Reshaping a minibinder against a GAF domain-containing protein

The starting design is an 85-residue minibinder that rests its first helix and the face of a beta sheet against its target, a GAF domain-containing protein.

Target sequence: MTAKIVEIIRHVLQDVRSSGLEEPRIEDLAWNDDPQALSAMIYSVRDSSGQGVSVRRDLPRAEQLVSVADQVQEWVIEENGPTNSNWPQCPWHPNNHPLAAQLVGAQGVWACPVLRTPAAIIGDLRAKGADE

Starting binder sequence: NEIYRRLRKKLFGDPEFDNIIRLIRRRFPDYEFKISLRLFNDDDNGRPYLGLRIRLTKKDGSSMRLIRFRVYEDDDELFFEFLSF

Folding the sequences together gives this model.
């Protein structure tokens, strides 16, 4: 099974939605000239500014997911400014750093970058969607 | 988008950008950093620019800092406007 980059982006965006944050618009239009890359653009619905998202075509899906999660994280932090600069919030160090997208075994997770403890599976950050 | 691709390629080949990164590495040796780019339109002039973000995360995880620039192209040359730290 080979997922398109848009499907991977949508999976990560489940975590954005469950955090109560505004999702970008996805444009399935490649921008990366590297034939070994999958790429798309995401755009702010507020001001139409855009960011490129790109992954290597030949990576396992879990590694692609981690890479896309990392790129979407940067977009979310910039889009939401100082109010949400630690997204996803680390439950152990909520004011120090956000969680980091990491590969643990064959699974993409959000983990504390200091403790290296997984906090959630990417795509399943919050089961209830309540504000924190 | 062709504008995003072109400006990104130009940025990652720019010697002033390389110098900015070198100075940041020297000033903040205990940090790892990530670069992210966002394409904006300049409503005043209609000229697109890149929002350049450099996110610094201390290697021990104790802090995060953010350096922001606007990057414009004029006459085939890139200009860097410091926004915040």
């Amino acid at each position: 099974m080979t997922a398109k980059i848009v499907e991977i982006i949508r999976h990560v965006l489940q975590d954005v939605r469950s955090s109560g944050l505004e999702e970008p618009r996805i444009e399935d239009l490649a921008w990366n000239d590297d034939p070994q890359a999958l790429s798309a653009m995401i755009y702010s619905v507020r001001d139409s500014s855009g960011q490129g998202v790109s992954v290597r075509r030949d990576l396992p899906r879990a590694e692609q997911l981690v890479s896309v999660a990392d790129q979407v994280q940067e977009w979310v932090i910039e889009e939401n400014g100082p109010t949400n600069s630690n997204w996803p919030q680390c439950p152990w160090h909520p004011n120090n750093h956000p969680l980091a997208a990491q590969l643990v075994g064959a699974q993409g997770v959000w983990a504390c970058p200091v403790l290296r403890t997984p906090a959630a599976i990417i795509g399943d950050l919050r089961a209830k969607g309540a504000d924190e | 988008n062709e504008i995003y691709r072109r400006l990104r390629k130009k940025l990652f080949g720019d010697p002033e950008f390389d110098n900015i990164i070198r100075l940041i590495r020297r000033r903040f040796p205990d940090y790892e950093f990530k670069i992210s780019l966002r394409l904006f339109n300049d409503d005043d002039n209609g000229r697109p620019y890149l929002g350049l973000r450099i996110r610094l995360t201390k290697k021990d995880g104790s802090s995060m800092r953010l350096i922001r620039f606007r990057v414009y192209e004029d006459d085939d040359e890139l200009f860097f406007e410091f926004l915040s730290f």

On the binder's first helix, Y4, R5 and R8 gather around the target's W31, while R5 and K9 form salt bridges with the target's D33. The binder's first strand meets a target strand through a backbone hydrogen bond from L39 to the target's G50. Nearby, the binder's K34, R38, R53 and R55 face an acidic target helix bearing D70, E74, E78 and E79.

All structures and effects on binding described here are computational predictions, not laboratory measurements. Each mutant makes one change to the best design so far and is ranked against it.

R65K, on the binder's third strand, leaves the ranking about where it was. Neither arginine nor lysine makes steady contact with the target here, and the positive charge is conserved. The starting design remains the best design so far.

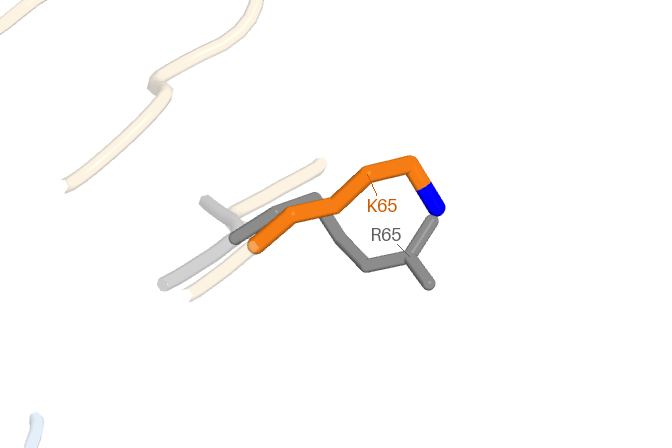
R65K, with no target residue near enough to draw; in the close-ups, the old side chain is gray, the new one orange and target residues blue. Here and below, any dashes link polar atoms that lie close in one sampled model; the text counts only contacts that most of the models share.

F40Y, on the first strand, also ranks about level. Both rings lie against the target's S49, and the added hydroxyl forms a hydrogen bond with the target's E78. That bond brings no net gain, perhaps because both groups could bond to water instead, and the change is not kept.

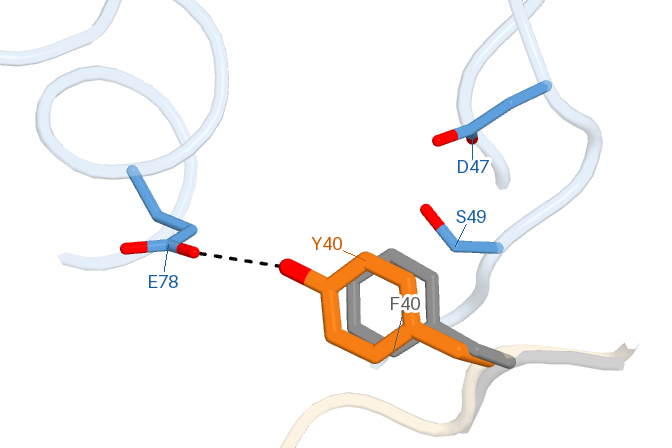
F40Y with the target's D47, S49 and E78.

The mutant R38N ranks far lower. From the first strand, the arginine reaches the target's S49 and the backbone of W75 with hydrogen bonds, and pairs with its E78 and E79. Asparagine, short and neutral, only grazes this site. The loss probably reflects how much one long, charged side chain does to tie the target's strand and helix to the binder.

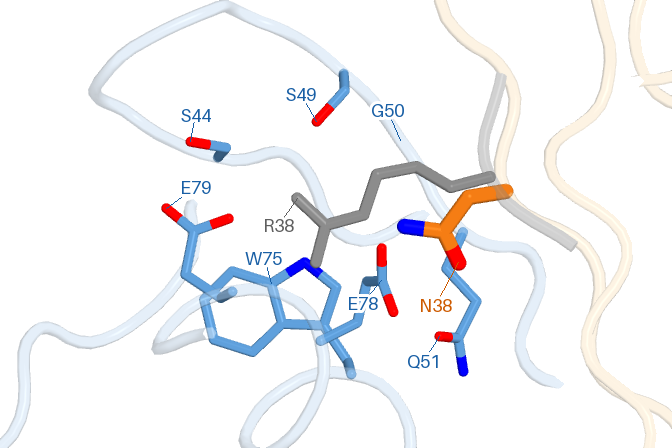
R38N with the target's S49, G50, Q51, W75, E78 and E79.

K34Y, earlier on the same strand, lowers the rank. Lysine forms salt bridges with the target's D70 and E74, whereas tyrosine merely leans on E74. An uncharged ring seems a poor substitute for a positive charge beside these carboxylates, and the binder's R38 also loses its bridge to the target's E78.

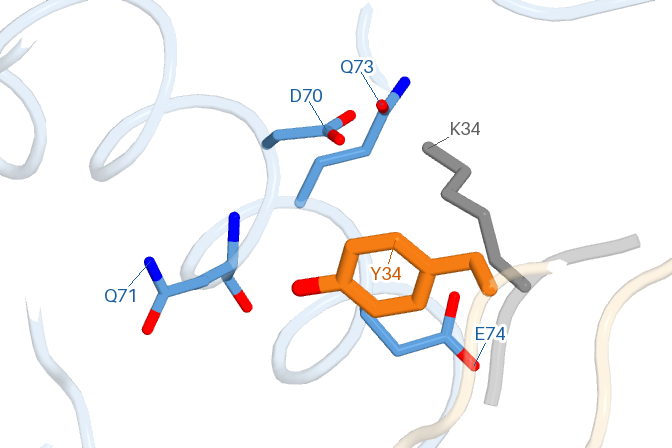
K34Y with the target's D70, Q71, Q73 and E74.

With L23E, in the second helix, the rank is essentially unchanged. Neither residue has a steady contact with the target. The bridge from the binder's R38 to the target's E78 disappears here too, which suggests that this particular pairing is dispensable.

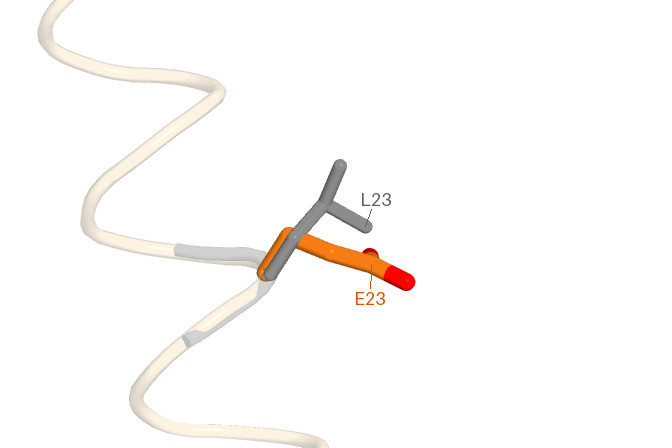
L23E, with no target residue near enough to draw.

R53H, on the second strand, ranks on a par with the starting design. Arginine bonds to both the side chain and the backbone of the target's E74 and rests against its E78. Histidine gives up E74 but stays against E78 and hydrogen-bonds to it, which may compensate. The arginine is retained.

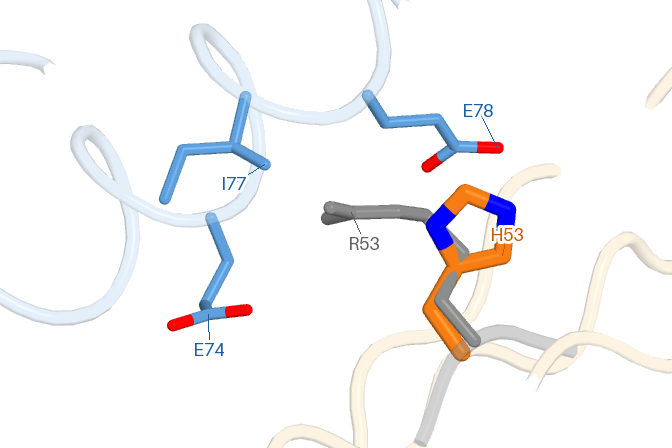
R53H with the target's E74, I77 and E78.

Two positions along, R55L ranks lower. The arginine lies against the target's E74 and I77 and forms a salt bridge with E74. Leucine scarcely reaches that glutamate and has no charge to offer it, so the likely cost is both packing and electrostatic attraction.

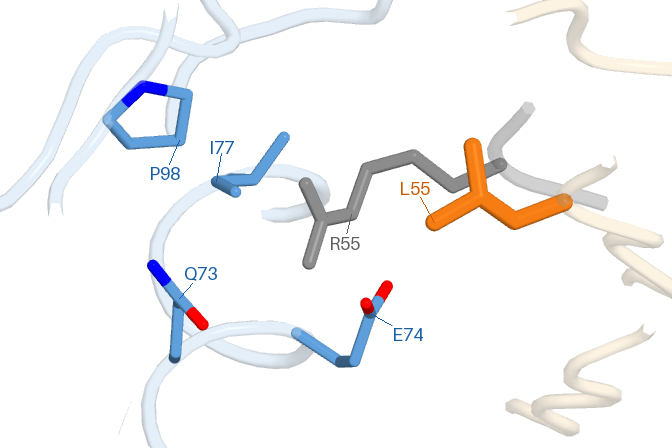
R55L with the target's Q73, E74, I77 and P98.

R55T likewise falls below the starting design. Threonine does hydrogen-bond to the target's E74, but the salt bridge and the contact with the target's I77 are gone. Since a hydrophobic and a small polar replacement both rank lower, this position appears to need the length or charge of arginine, or both.

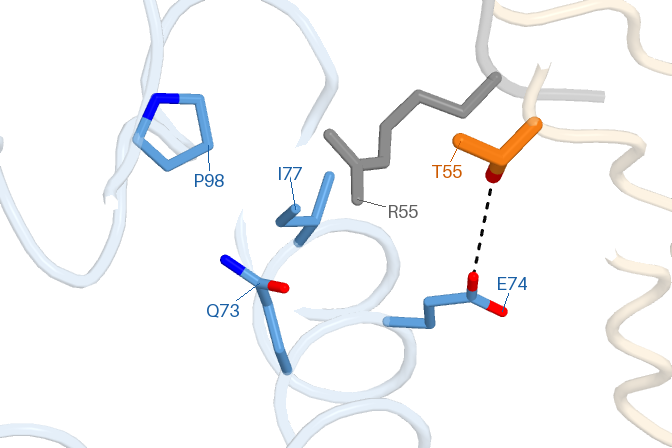
R55T with the target's Q73, E74, I77 and P98.

Back on the first strand, R38F ranks lower. The ring packs against the target's Q51, W75 and E78, but cannot reproduce the arginine's hydrogen bonds or salt bridges. The drop is smaller than with asparagine, suggesting that bulk recovers part of the arginine's contribution and that its charged, hydrogen-bonding tip supplies the rest.

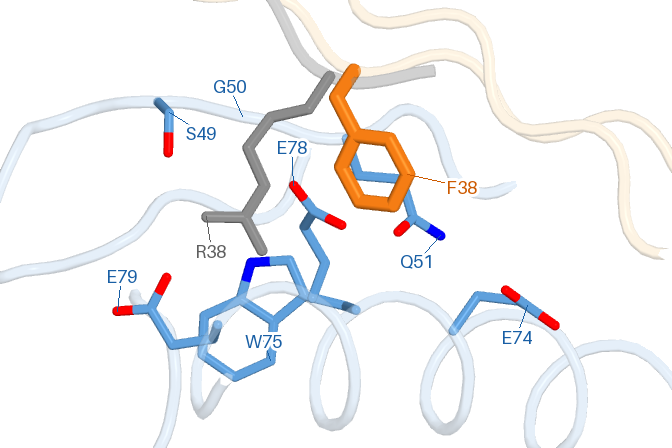
R38F with the target's S49, Q51, W75, E78 and E79.

The mutant S36F ranks higher. Serine, on the first strand, touches only the target's E74, while phenylalanine spreads across both Q71 and E74. Even polar side chains have nonpolar stems on which a ring can rest, and better coverage of them plausibly explains the gain.

Neighboring contacts shift as well. The binder's R53 gains a hydrogen bond to the target's Q51, and R55 a salt bridge to the target's D70. The binder's K34 loses its bridge to E74 but keeps the one to D70. This mutant becomes the best design so far, and F36 is carried forward.

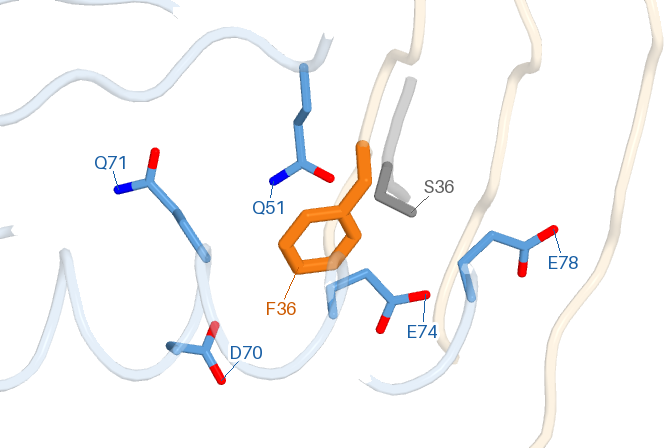
S36F with the target's Q51, D70, Q71, E74 and E78.

R68E, on the third strand, ranks far lower. In the best design so far, R68 forms a salt bridge with the target's E78. Glutamate would put a negative charge opposite that acid, making repulsion a likely cause. The prediction cannot place this mutant on the target reliably, so its contacts are unknown.

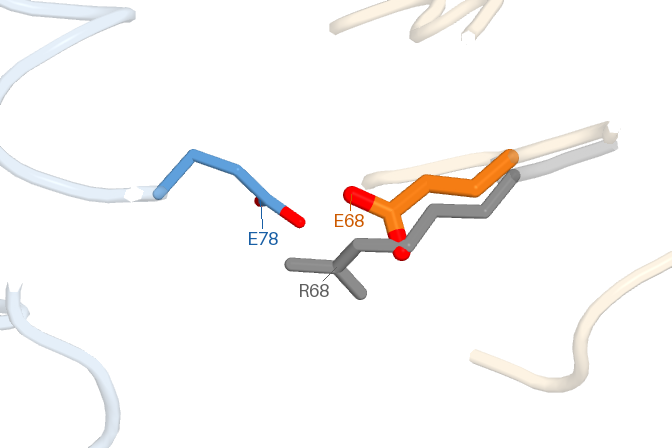
R68E laid onto the earlier design's pose, with the target's E78.

In the first helix, R5S raises the rank. Arginine packs against the target's W31 and D33, forms a salt bridge with D33 and hydrogen-bonds to the backbone of W31. Serine keeps only the backbone bond, while the binder's N1 gains a hydrogen bond to the target's Y43. A smaller side chain may let the start of the helix settle more comfortably, though the contacts do not fully explain the gain. The best design so far now carries S5 and F36.

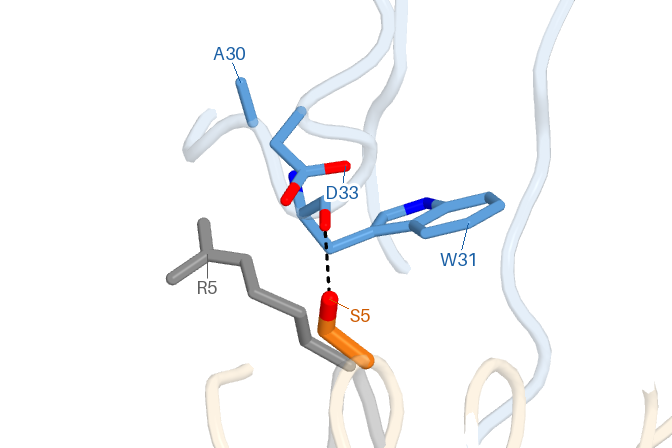
R5S with the target's A30, W31 and D33.

One helical turn away, R8I ranks lower. Arginine lies against the target's W31, an arrangement that can combine packing with attraction between a cation and an aromatic ring. The shorter, branched isoleucine makes no steady target contact, so its hydrophobicity probably goes unused. The binder's R68 also loses its bridge to the target's E78.

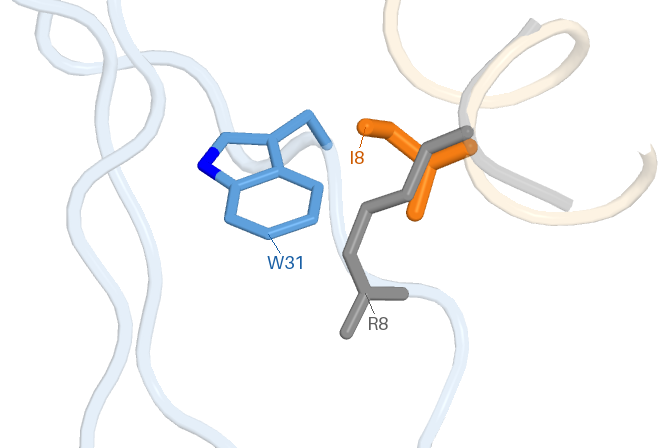
R8I with the target's W31.

K9R makes no appreciable difference to the rank. Either side chain reaches from the first helix to form a salt bridge with the target's D33, so the two positive residues seem interchangeable. The lysine stays.

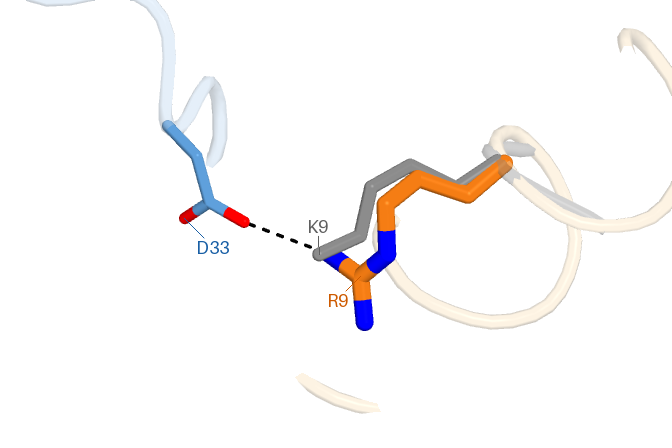
K9R with the target's D33.

For I24T, in the second helix, the ranking again holds steady. Neither isoleucine nor threonine is in lasting contact with the target, and the change is not carried forward.

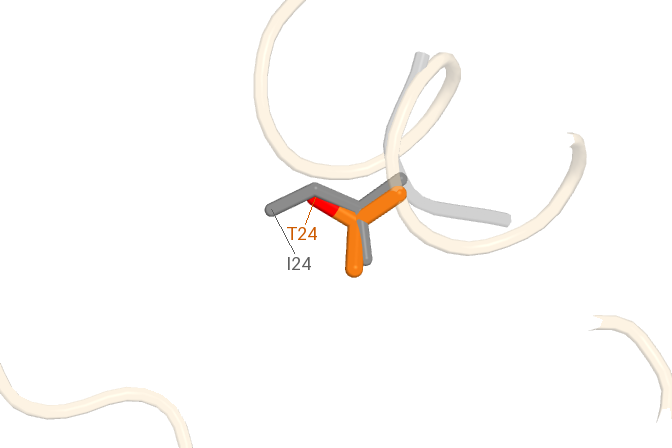
I24T, with no target residue near enough to draw.

F36Y ranks about even with the best design so far. Tyrosine stays against the target's E74 and adds a hydrogen bond to its D70, but loses the packing on Q71. The binder's R55 meanwhile loses its own bridge to D70, among other shifts. Gains and losses appear to cancel, and phenylalanine is retained.

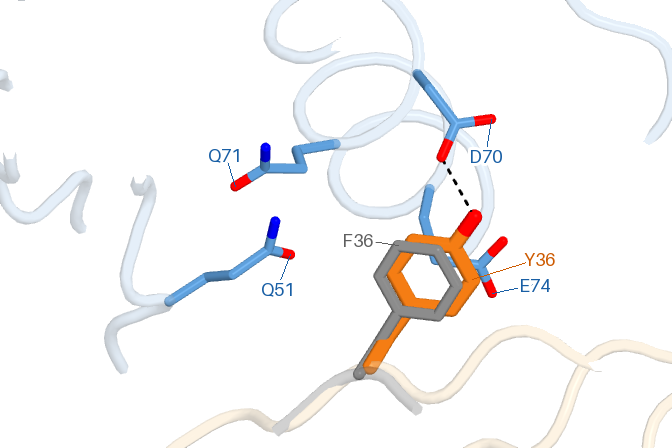
F36Y with the target's Q51, D70, Q71 and E74.

The change K34L gives a lower rank. Lysine's remaining interaction in this background is its salt bridge with the target's D70, which leucine only brushes. A new backbone hydrogen bond from the binder's K59 to the target's R116 does not make up the difference. Together with K34Y, this points to the value of a positive charge facing D70.

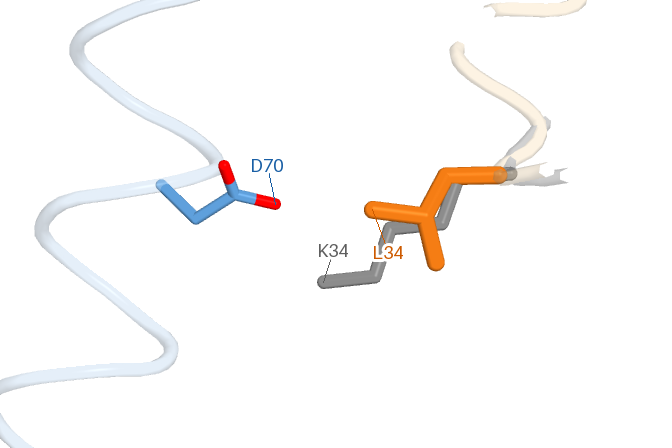
K34L with the target's D70.

L37Y, on the first strand, ranks lower. Leucine and tyrosine alike have only marginal contact with the target's G50, Q51 and G52, so the interface does not explain the result. Side chains alternate faces along a strand, and this one should point away from the binder's F36 and R38, where a larger ring might disturb the binder's own packing.

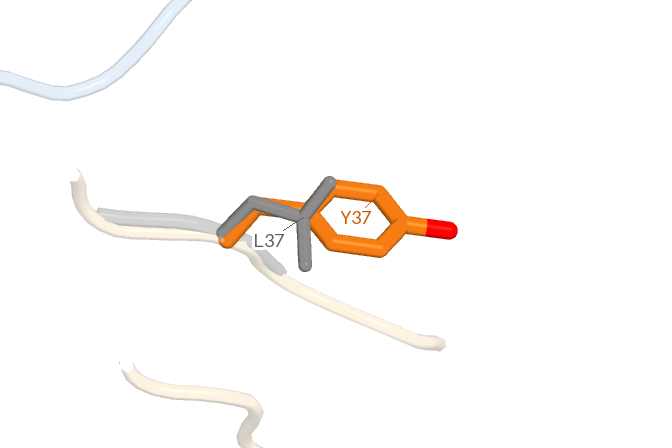
L37Y, with no target residue near enough to draw.

The best design overall combines S36F and R5S. It ranks far higher than the starting design, and its interface is predicted with confidence.

Final binder sequence: NEIYSRLRKKLFGDPEFDNIIRLIRRRFPDYEFKIFLRLFNDDDNGRPYLGLRIRLTKKDGSSMRLIRFRVYEDDDELFFEFLSF

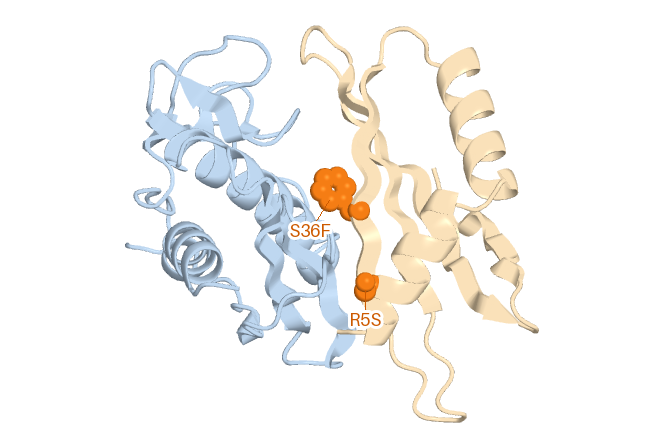
The final complex, with the target pale blue, the binder pale orange and the side chains changed by R5S and S36F as orange spheres.

Against this target, the predictions favor a sheet that presents long, positive side chains to the acidic helix. The binder's R38 reaches the target's S49 and E79, K34 pairs with D70, R55 with D70 and E74, and R68 with E78. Neutral replacements at binder positions 34, 38 and 55 are best avoided, as is an acid at 68, although histidine is tolerated at 53 in the starting design. Amid these charges, binder position 36 favors an aromatic ring over the target's E74, and added hydroxyls at 36 or 40 bring no predicted benefit. Position 37 does better with leucine than with tyrosine, near where the binder's L39 bonds to the backbone of the target's G50.

On the binder's first helix, the predictions favor arginine at position 8 against the target's W31, alongside the untested Y4. Either lysine or arginine at position 9 pairs with the target's D33, while position 5 does better with a small serine than with a further positive charge.